Q: Which surface of the target does this nanobody cover?

A: It lies across β-strands and neighbouring loops of Hfq, an RNA-binding protein from Acidobacteriota. The structures and effects described here are all computed predictions, with no binding measurements behind them.

Q: The Hfq sequence is: MEKQTAQNIQDAFLNSARRERHSVVIHLLQGSTLAGRIKSFDKFSVLLDVGGQDFLIFKHAISTISQERKKTETE

The starting nanobody, numbered sequentially rather than by an antibody scheme, is: QVQLVESGGGLVQAGGSLRLSCAASGKTSGILVMGWYRQAPGKQRELVAAIANSGRTGYGDFVKGRFTISRGNAKNTVYLQMNSLSVEDTAVYYCAAGLILIMGPGGFAEKYMAYWGQGTQVTVSS

In silico complex, binder last:
Amino acid sequence: MEKQTAQNIQDAFLNSARRERHSVVIHLLQGSTLAGRIKSFDKFSVLLDVGGQDFLIFKHAISTISQERKKTETE
Amino acid sequence: QVQLVESGGGLVQAGGSLRLSCAASGKTSGILVMGWYRQAPGKQRELVAAIANSGRTGYGDFVKGRFTISRGNAKNTVYLQMNSLSVEDTAVYYCAAGLILIMGPGGFAEKYMAYWGQGTQVTVSS
Repeated sequence: MEKQTAQNIQDAFLNSARRERHSVVIHLLQGSTLAGRIKSFDKFSVLLDVGGQDFLIFKHAISTISQERKKTETE
Repeated sequence: QVQLVESGGGLVQAGGSLRLSCAASGKTSGILVMGWYRQAPGKQRELVAAIANSGRTGYGDFVKGRFTISRGNAKNTVYLQMNSLSVEDTAVYYCAAGLILIMGPGGFAEKYMAYWGQGTQVTVSS
């Protein structure tokens, strides 16, 4: 074993969404939904810009996050 | 940026009907709700009707079944059918679109709307 590394799929997804500046849709466990752009995130939270207003969303309340498909499709 | 364009306002006699239309253009992929809000002179703006992407609707209490909101085929267009109009319905009617869809009472409140149209005047004469 050379070294123990692990990819955090959550962090990879969130970094990609933030870096590409695409709109994401966040579905909360209670059913409420927010559409916006991810500004930052940490272990427990996602900071979402929704129409110029910041929302701090606690990850334990998130059901799903979706982002729009890449502009260039079919590779 | 989203642009909203209202149409269908005007002068109508009491008891009559009007149909308002609103079309959204621009970066509309994040719109989760569209709706109508009205403001009479000297009064606060209030919810008339709103419709979410899911099809869930909400109406202001004063509507009492007289108005119906619906979505057009393109999903970026909403309509407000207003029947049994009275002079108390005279106001400027604004189309709005939101990026937040809150479950529960008050979830269509105007504070959750991100984009607004210029408004269309509805005048109901006796």

How do they meet?

A: The binder's CDR3 pairs with an Hfq strand through backbone hydrogen bonds, from Leu99 to target Ala35 and from Leu101 to target Thr33. Binder Ile100 and CDR1's Leu32 add side-chain packing. Each candidate mutates the template, meaning the best nanobody so far.

Q: What do L99H, L101D and M103G do in CDR3?

A: The predicted effect is neutral, so the template stays. His99 and Asp101 keep the backbone bonds, which may explain the tolerance, though Gly103 loses packing against target Gly31 and a hydrogen bond to target Ser32.

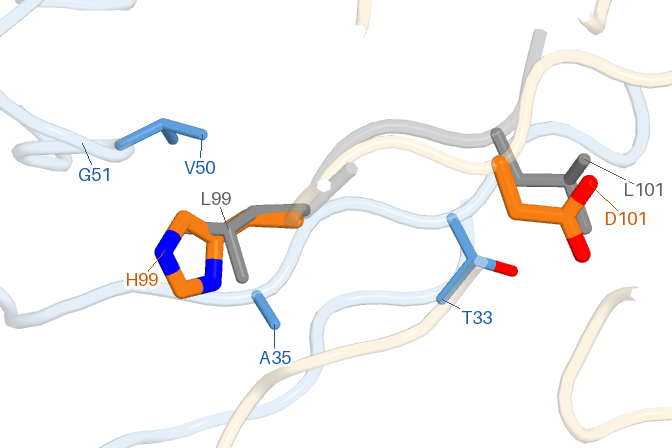
L99H and L101D beside Hfq Thr33, Ala35 and Val50, with old side chains gray, new ones orange and target residues blue. Only one of the repeated predictions is pictured each time, with dashes for its possible hydrogen bonds; the discussion ignores those that don't recur across predictions.

Q: What about G30S in CDR1 with I100F?

A: Together they have a negative predicted effect. Gly30 originally grazes target Ala35, while Ile100 rests against the target's hydrophobic Leu34, Val50 and Phe55. The candidate cannot be placed reliably, so neither mutation can be singled out.

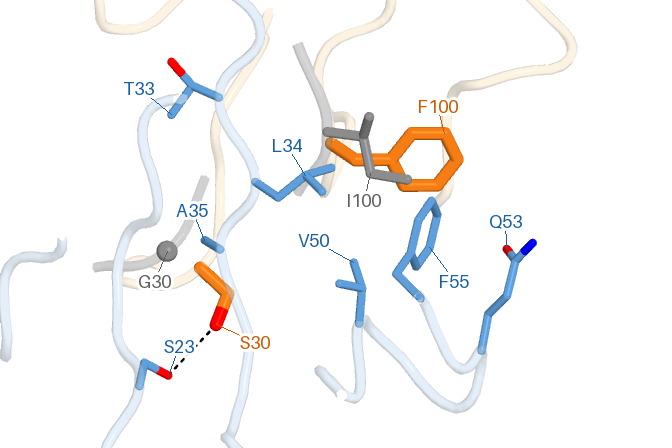
I100F and G30S near Hfq Leu34, Ala35, Val50 and Phe55.

Q: And G30M, L32S and I102N?

A: The prediction is negative, and the binding position is uncertain. Leu32 covers target Thr33, Leu34 and Ala35, which a small polar serine might do poorly, but the other mutations could also contribute.

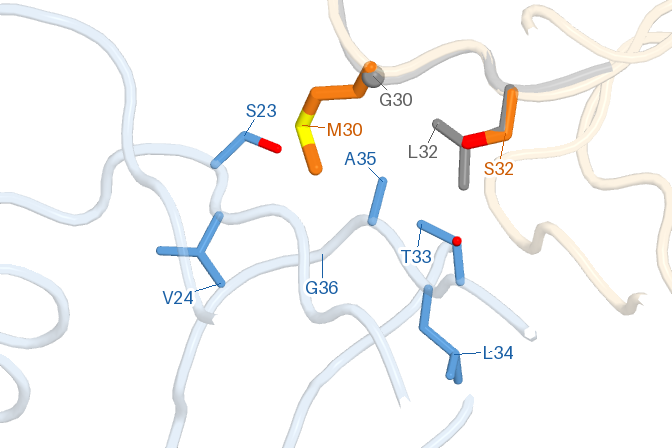
G30M and L32S overlaid on the earlier design's pose, near Hfq Thr33, Leu34 and Ala35.

Q: How does L32V with L99S fare?

A: It comes out roughly neutral and is not kept. Val32 packs only against target Thr33, as Leu101 now does too. Ser99 loses target Val50 but retains its backbone bond and packing with target Ala35.

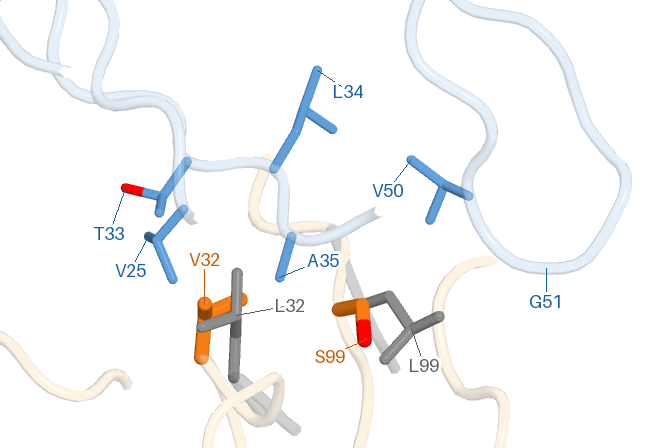
L99S and L32V with Hfq Thr33, Leu34, Ala35 and Val50.

Q: What happens with L101D, I102L and M103V?

A: The predicted effect is positive, and all three enter the template. As before, position 101 bonds to target Thr33, 102 grazes target Ser32, and 103 meets target Gly31 and Ser32. These unchanged contacts do not explain the gain.

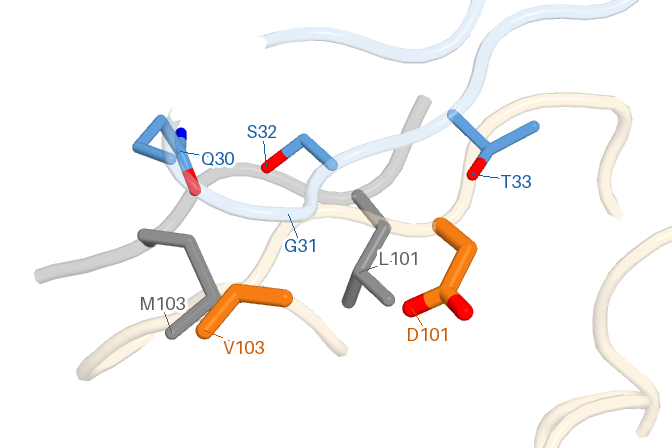
M103V and L101D along Hfq Gly31, Ser32 and Thr33.

Q: From there, what do G30R, D101E and L102I give?

A: They give a negative prediction, with no dependable placement on Hfq. Arginine adds bulk and charge where Gly30 skims target Ala35, but its effect cannot be separated from the two CDR3 mutations.

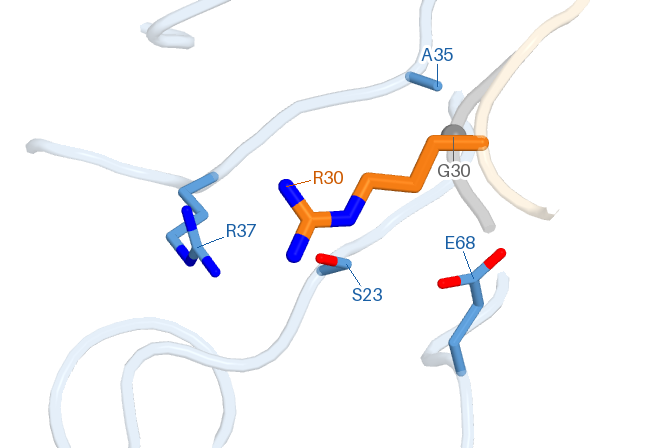
G30R near Hfq Ser23, Ala35, Arg37 and Glu68.

Q: What about S29Y in CDR1 with D101Y?

A: This pair is positive in the prediction and becomes the template. Ser29 offers a hydrogen bond to target Glu68. Tyr29 spreads its ring over target Ser23, Val24, Val25, Gln67 and Glu68, and hydrogen-bonds to Hfq's Ser66 and Glu68 backbone. Tyr101 adds packing against target Thr33, and binder Leu32 reaches target Val25.

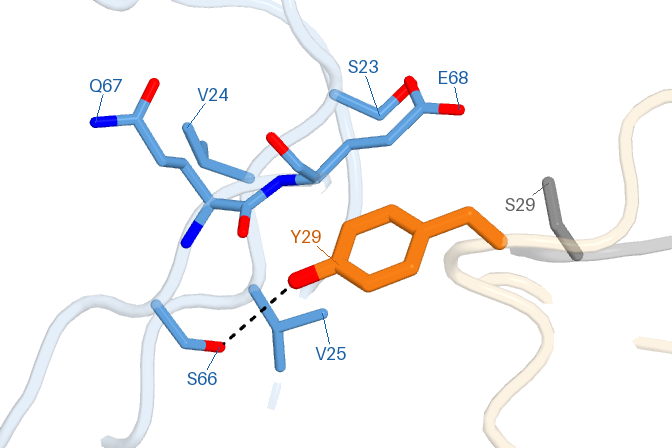
S29Y among Hfq Ser23, Val25, Ser66 and Glu68.

Q: And Y101D alone, restoring the aspartate?

A: Its predicted effect is positive, so Asp101 is carried forward. The backbone bond to target Thr33 survives while the ring's packing disappears, leaving no obvious cause for the improvement. The result does point to Tyr29 as the source of the previous gain.

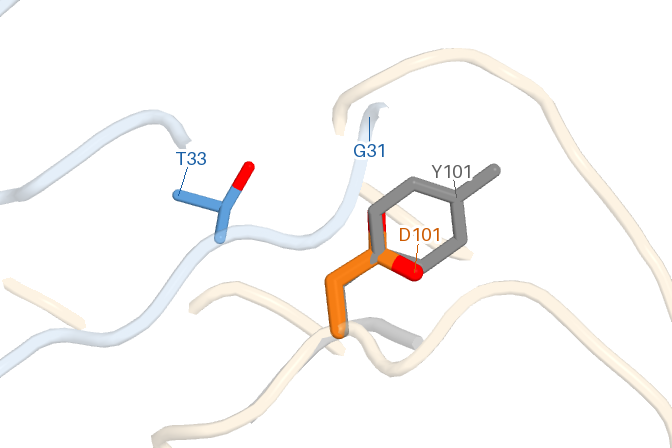
Y101D beside Hfq Gly31 and Thr33.

Q: How do Y29F and L32F compare with that template?

A: The predicted effect is strongly negative. Phe29 lacks the hydroxyl, and loses the bond to target Glu68 along with packing against target Val24 and Gln67. Phe32 keeps leucine's partners, though its bulk may also matter.

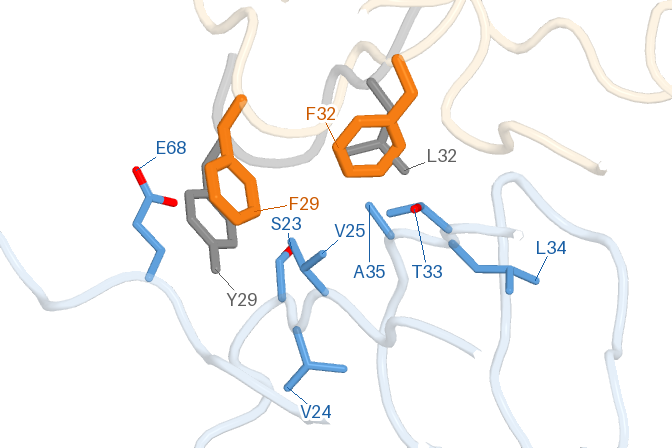
Y29F and L32F with Hfq Val25, Thr33, Ala35 and Glu68.

Q: What does Y29W do?

A: It is neutral in the prediction, and tyrosine stays. Trp29 covers the same Hfq residues without the hydrogen bond to target Glu68, suggesting that a broad ring can make up for that bond.

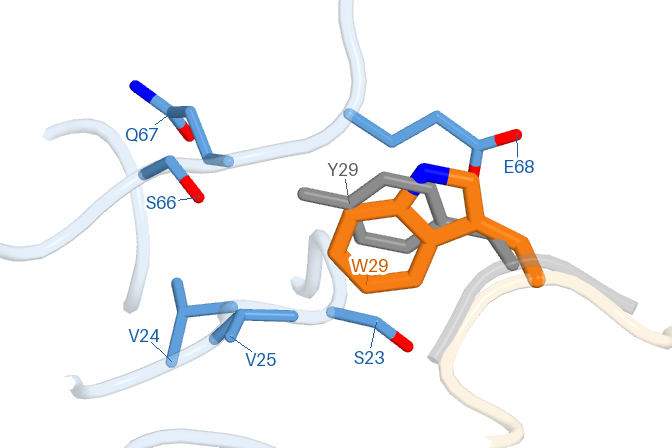
Y29W against Hfq Ser23, Val25, Gln67 and Glu68.

Q: And Y29A?

A: A large negative effect is predicted. Alanine's methyl group makes no lasting contact with Hfq, so tyrosine's packing and hydrogen bond both vanish.

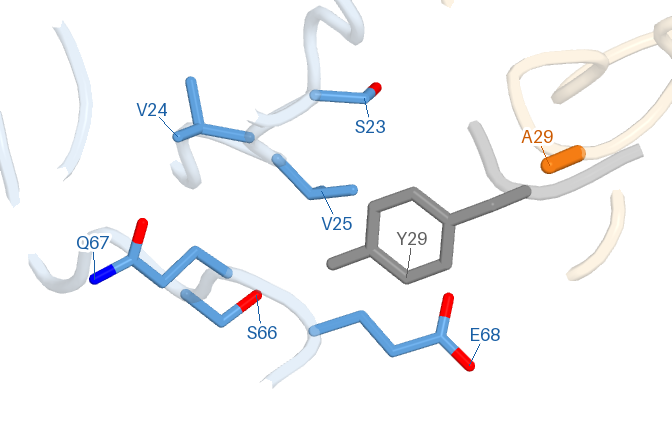
Y29A with Hfq Ser23, Val25, Gln67 and Glu68.

Q: What comes of G30I, L99V and D101I?

A: The prediction is strongly negative. In the template, positions 99 and 101 pair with the Hfq strand, and Gly30 brushes target Val25 and Ala35. The candidate has no trustworthy pose, so crowding at position 30 is only one possibility.

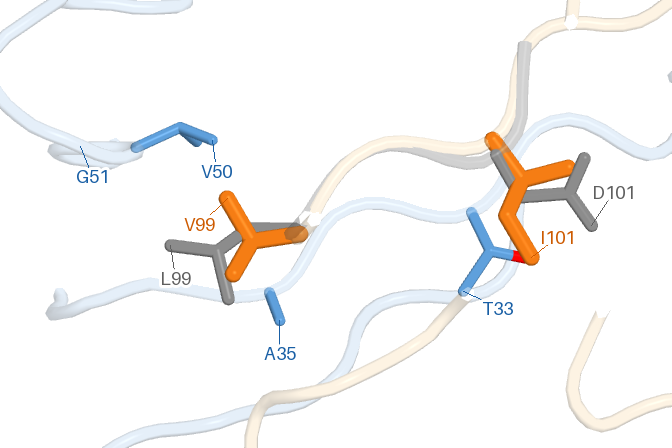
L99V and D101I near Hfq Thr33, Ala35 and Val50.

Q: How about Y29P?

A: Proline has a negative predicted effect. It only skims target Ser23, its compact ring apparently unable to span the surface that tyrosine covers.

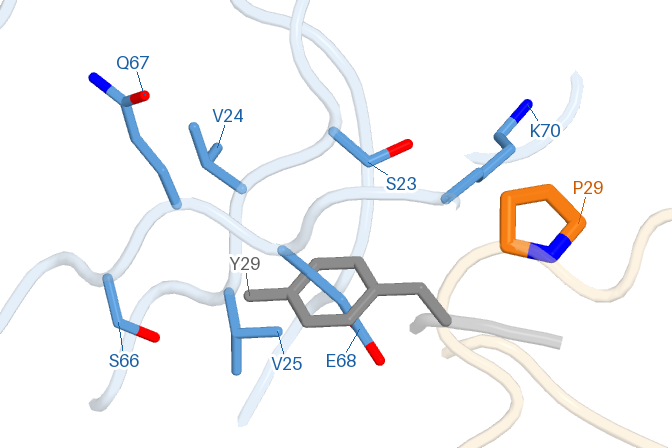
Y29P near Hfq Ser23, Val25 and Glu68.

Q: What do I100M and A114T do in CDR3?

A: Their predicted effect is positive, and both join the template. Ile100 at this stage packs against target Val50 and Phe55, and Met100 adds target Leu34, perhaps because its flexible chain fits this hydrophobic patch. Thr114 brushes target Gly51, whereas alanine has no stable contact. Either mutation could be responsible.

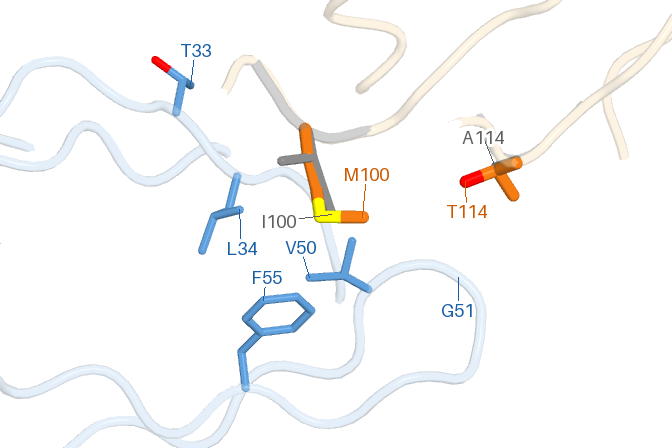
I100M and A114T with Hfq Leu34, Val50, Gly51 and Phe55.

Q: And Y29S with M100F?

A: That combination is sharply negative in the prediction, with no reliable docking. It removes the ring lying over target Val25 and Gln67, and substitutes a rigid ring for methionine, which may suit the hydrophobic patch less well.

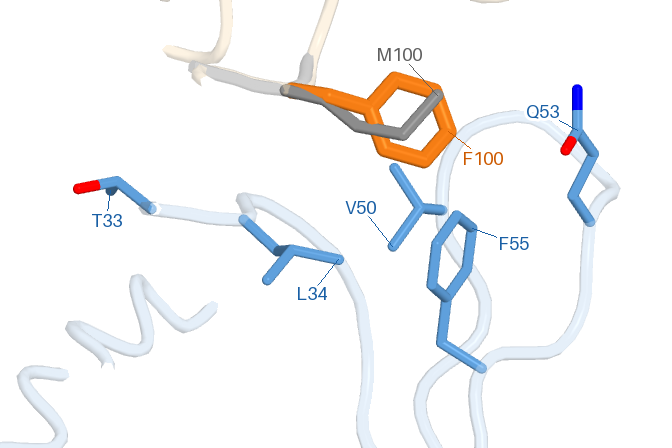
M100F near Hfq Leu34, Val50 and Phe55.

Q: What about M100P, L102Y and T114R?

A: The predicted effect is heavily negative, and the pose is unresolved. Proline could distort the paired CDR3 backbone and forfeit methionine's packing, but two lightly contacting positions also receive larger side chains.

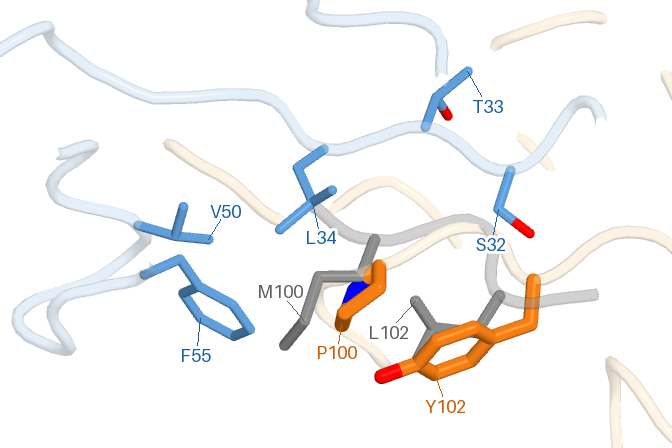
M100P and L102Y beside Hfq Ser32, Leu34 and Phe55.

Q: What does Y29S do alone?

A: It is negative by prediction. Ser29 holds no steady contact with Hfq and seems too short to replace tyrosine's packing or its bond to the target's Glu68 backbone.

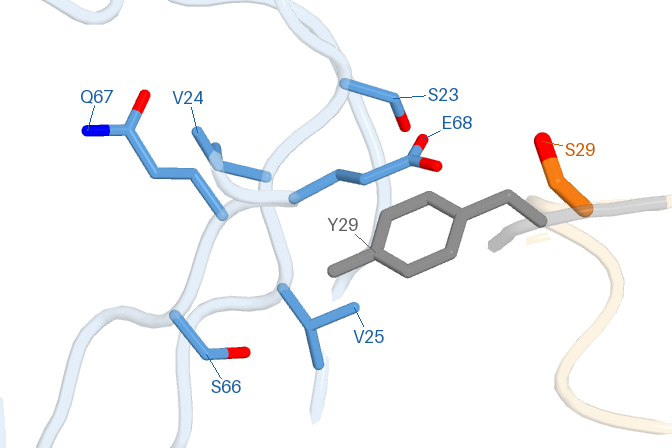
Y29S with Hfq Ser23, Val25, Gln67 and Glu68.

Q: How does Y29T with D101A turn out?

A: A negative effect is predicted. Thr29 only grazes target Ser23 and Glu68, while Ala101 keeps the backbone bond to target Thr33. Elsewhere, binder Val103 gains target Gln30 and binder Met100 loses target Val50.

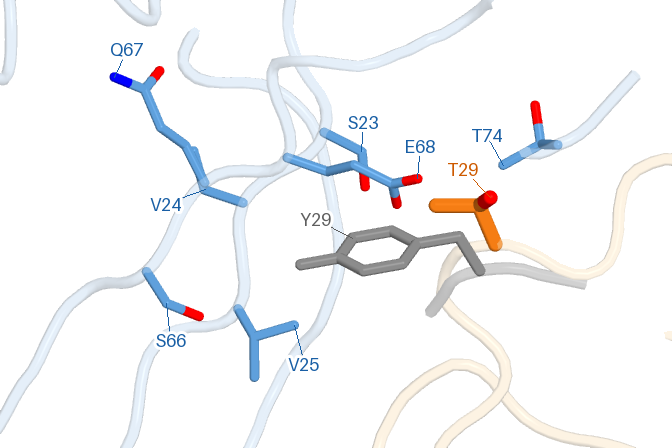
Y29T near Hfq Ser23, Val25 and Glu68.

Q: And K27R, Y29S and I100 restored by M100I?

A: Together their predicted effect is strongly negative. Arg27, like lysine, puts a positive charge near target Arg37, and Ser29 scarcely reaches target Glu68. Ile100 keeps methionine's partners. Losing tyrosine probably contributes, but the contacts do not explain why the drop exceeds that of Y29S alone.

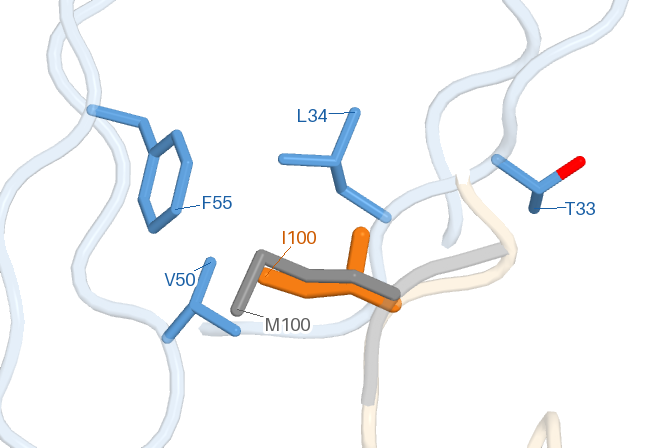
M100I against Hfq Leu34, Val50 and Phe55.

Q: Which design ranks highest overall?

A: It is the template carrying S29Y, I100M, L101D, I102L, M103V and A114T. The predicted effect relative to the start is strongly positive, with moderate confidence in the modelled interface.

Its sequence is: QVQLVESGGGLVQAGGSLRLSCAASGKTYGILVMGWYRQAPGKQRELVAAIANSGRTGYGDFVKGRFTISRGNAKNTVYLQMNSLSVEDTAVYYCAAGLMDLVGPGGFAEKYMTYWGQGTQVTVSS

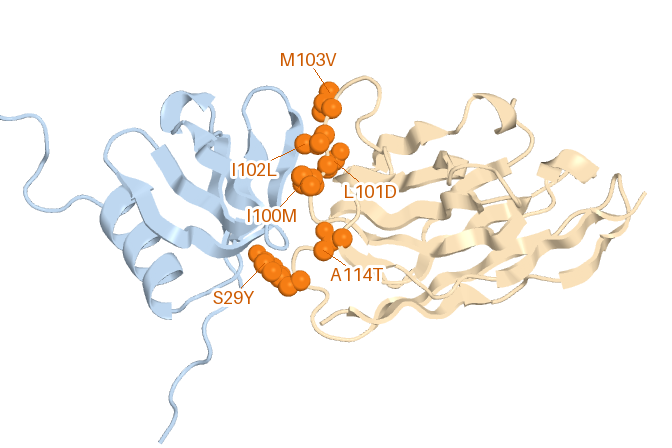
The whole final complex, with Hfq pale blue, the nanobody pale orange and side chains that differ from the start as orange spheres.

Q: What does this target want from a binder?

A: The predictions favor tyrosine or tryptophan at binder position 29, spread over Hfq's Ser23, Val25, Gln67 and Glu68. They also favor CDR3 backbone pairing through positions 99 and 101. Position 99 tolerates several side chains, while aspartate outranks tyrosine at 101. Between them, methionine or isoleucine at 100 covers target Leu34, Val50 and Phe55, and an aliphatic residue at binder position 32 rests on the paired Hfq strand.

The clearest thing to avoid is a small residue at 29. Candidates that replace binder Gly30, or put phenylalanine or proline at 100, also fare worse in the predictions, though always alongside other mutations.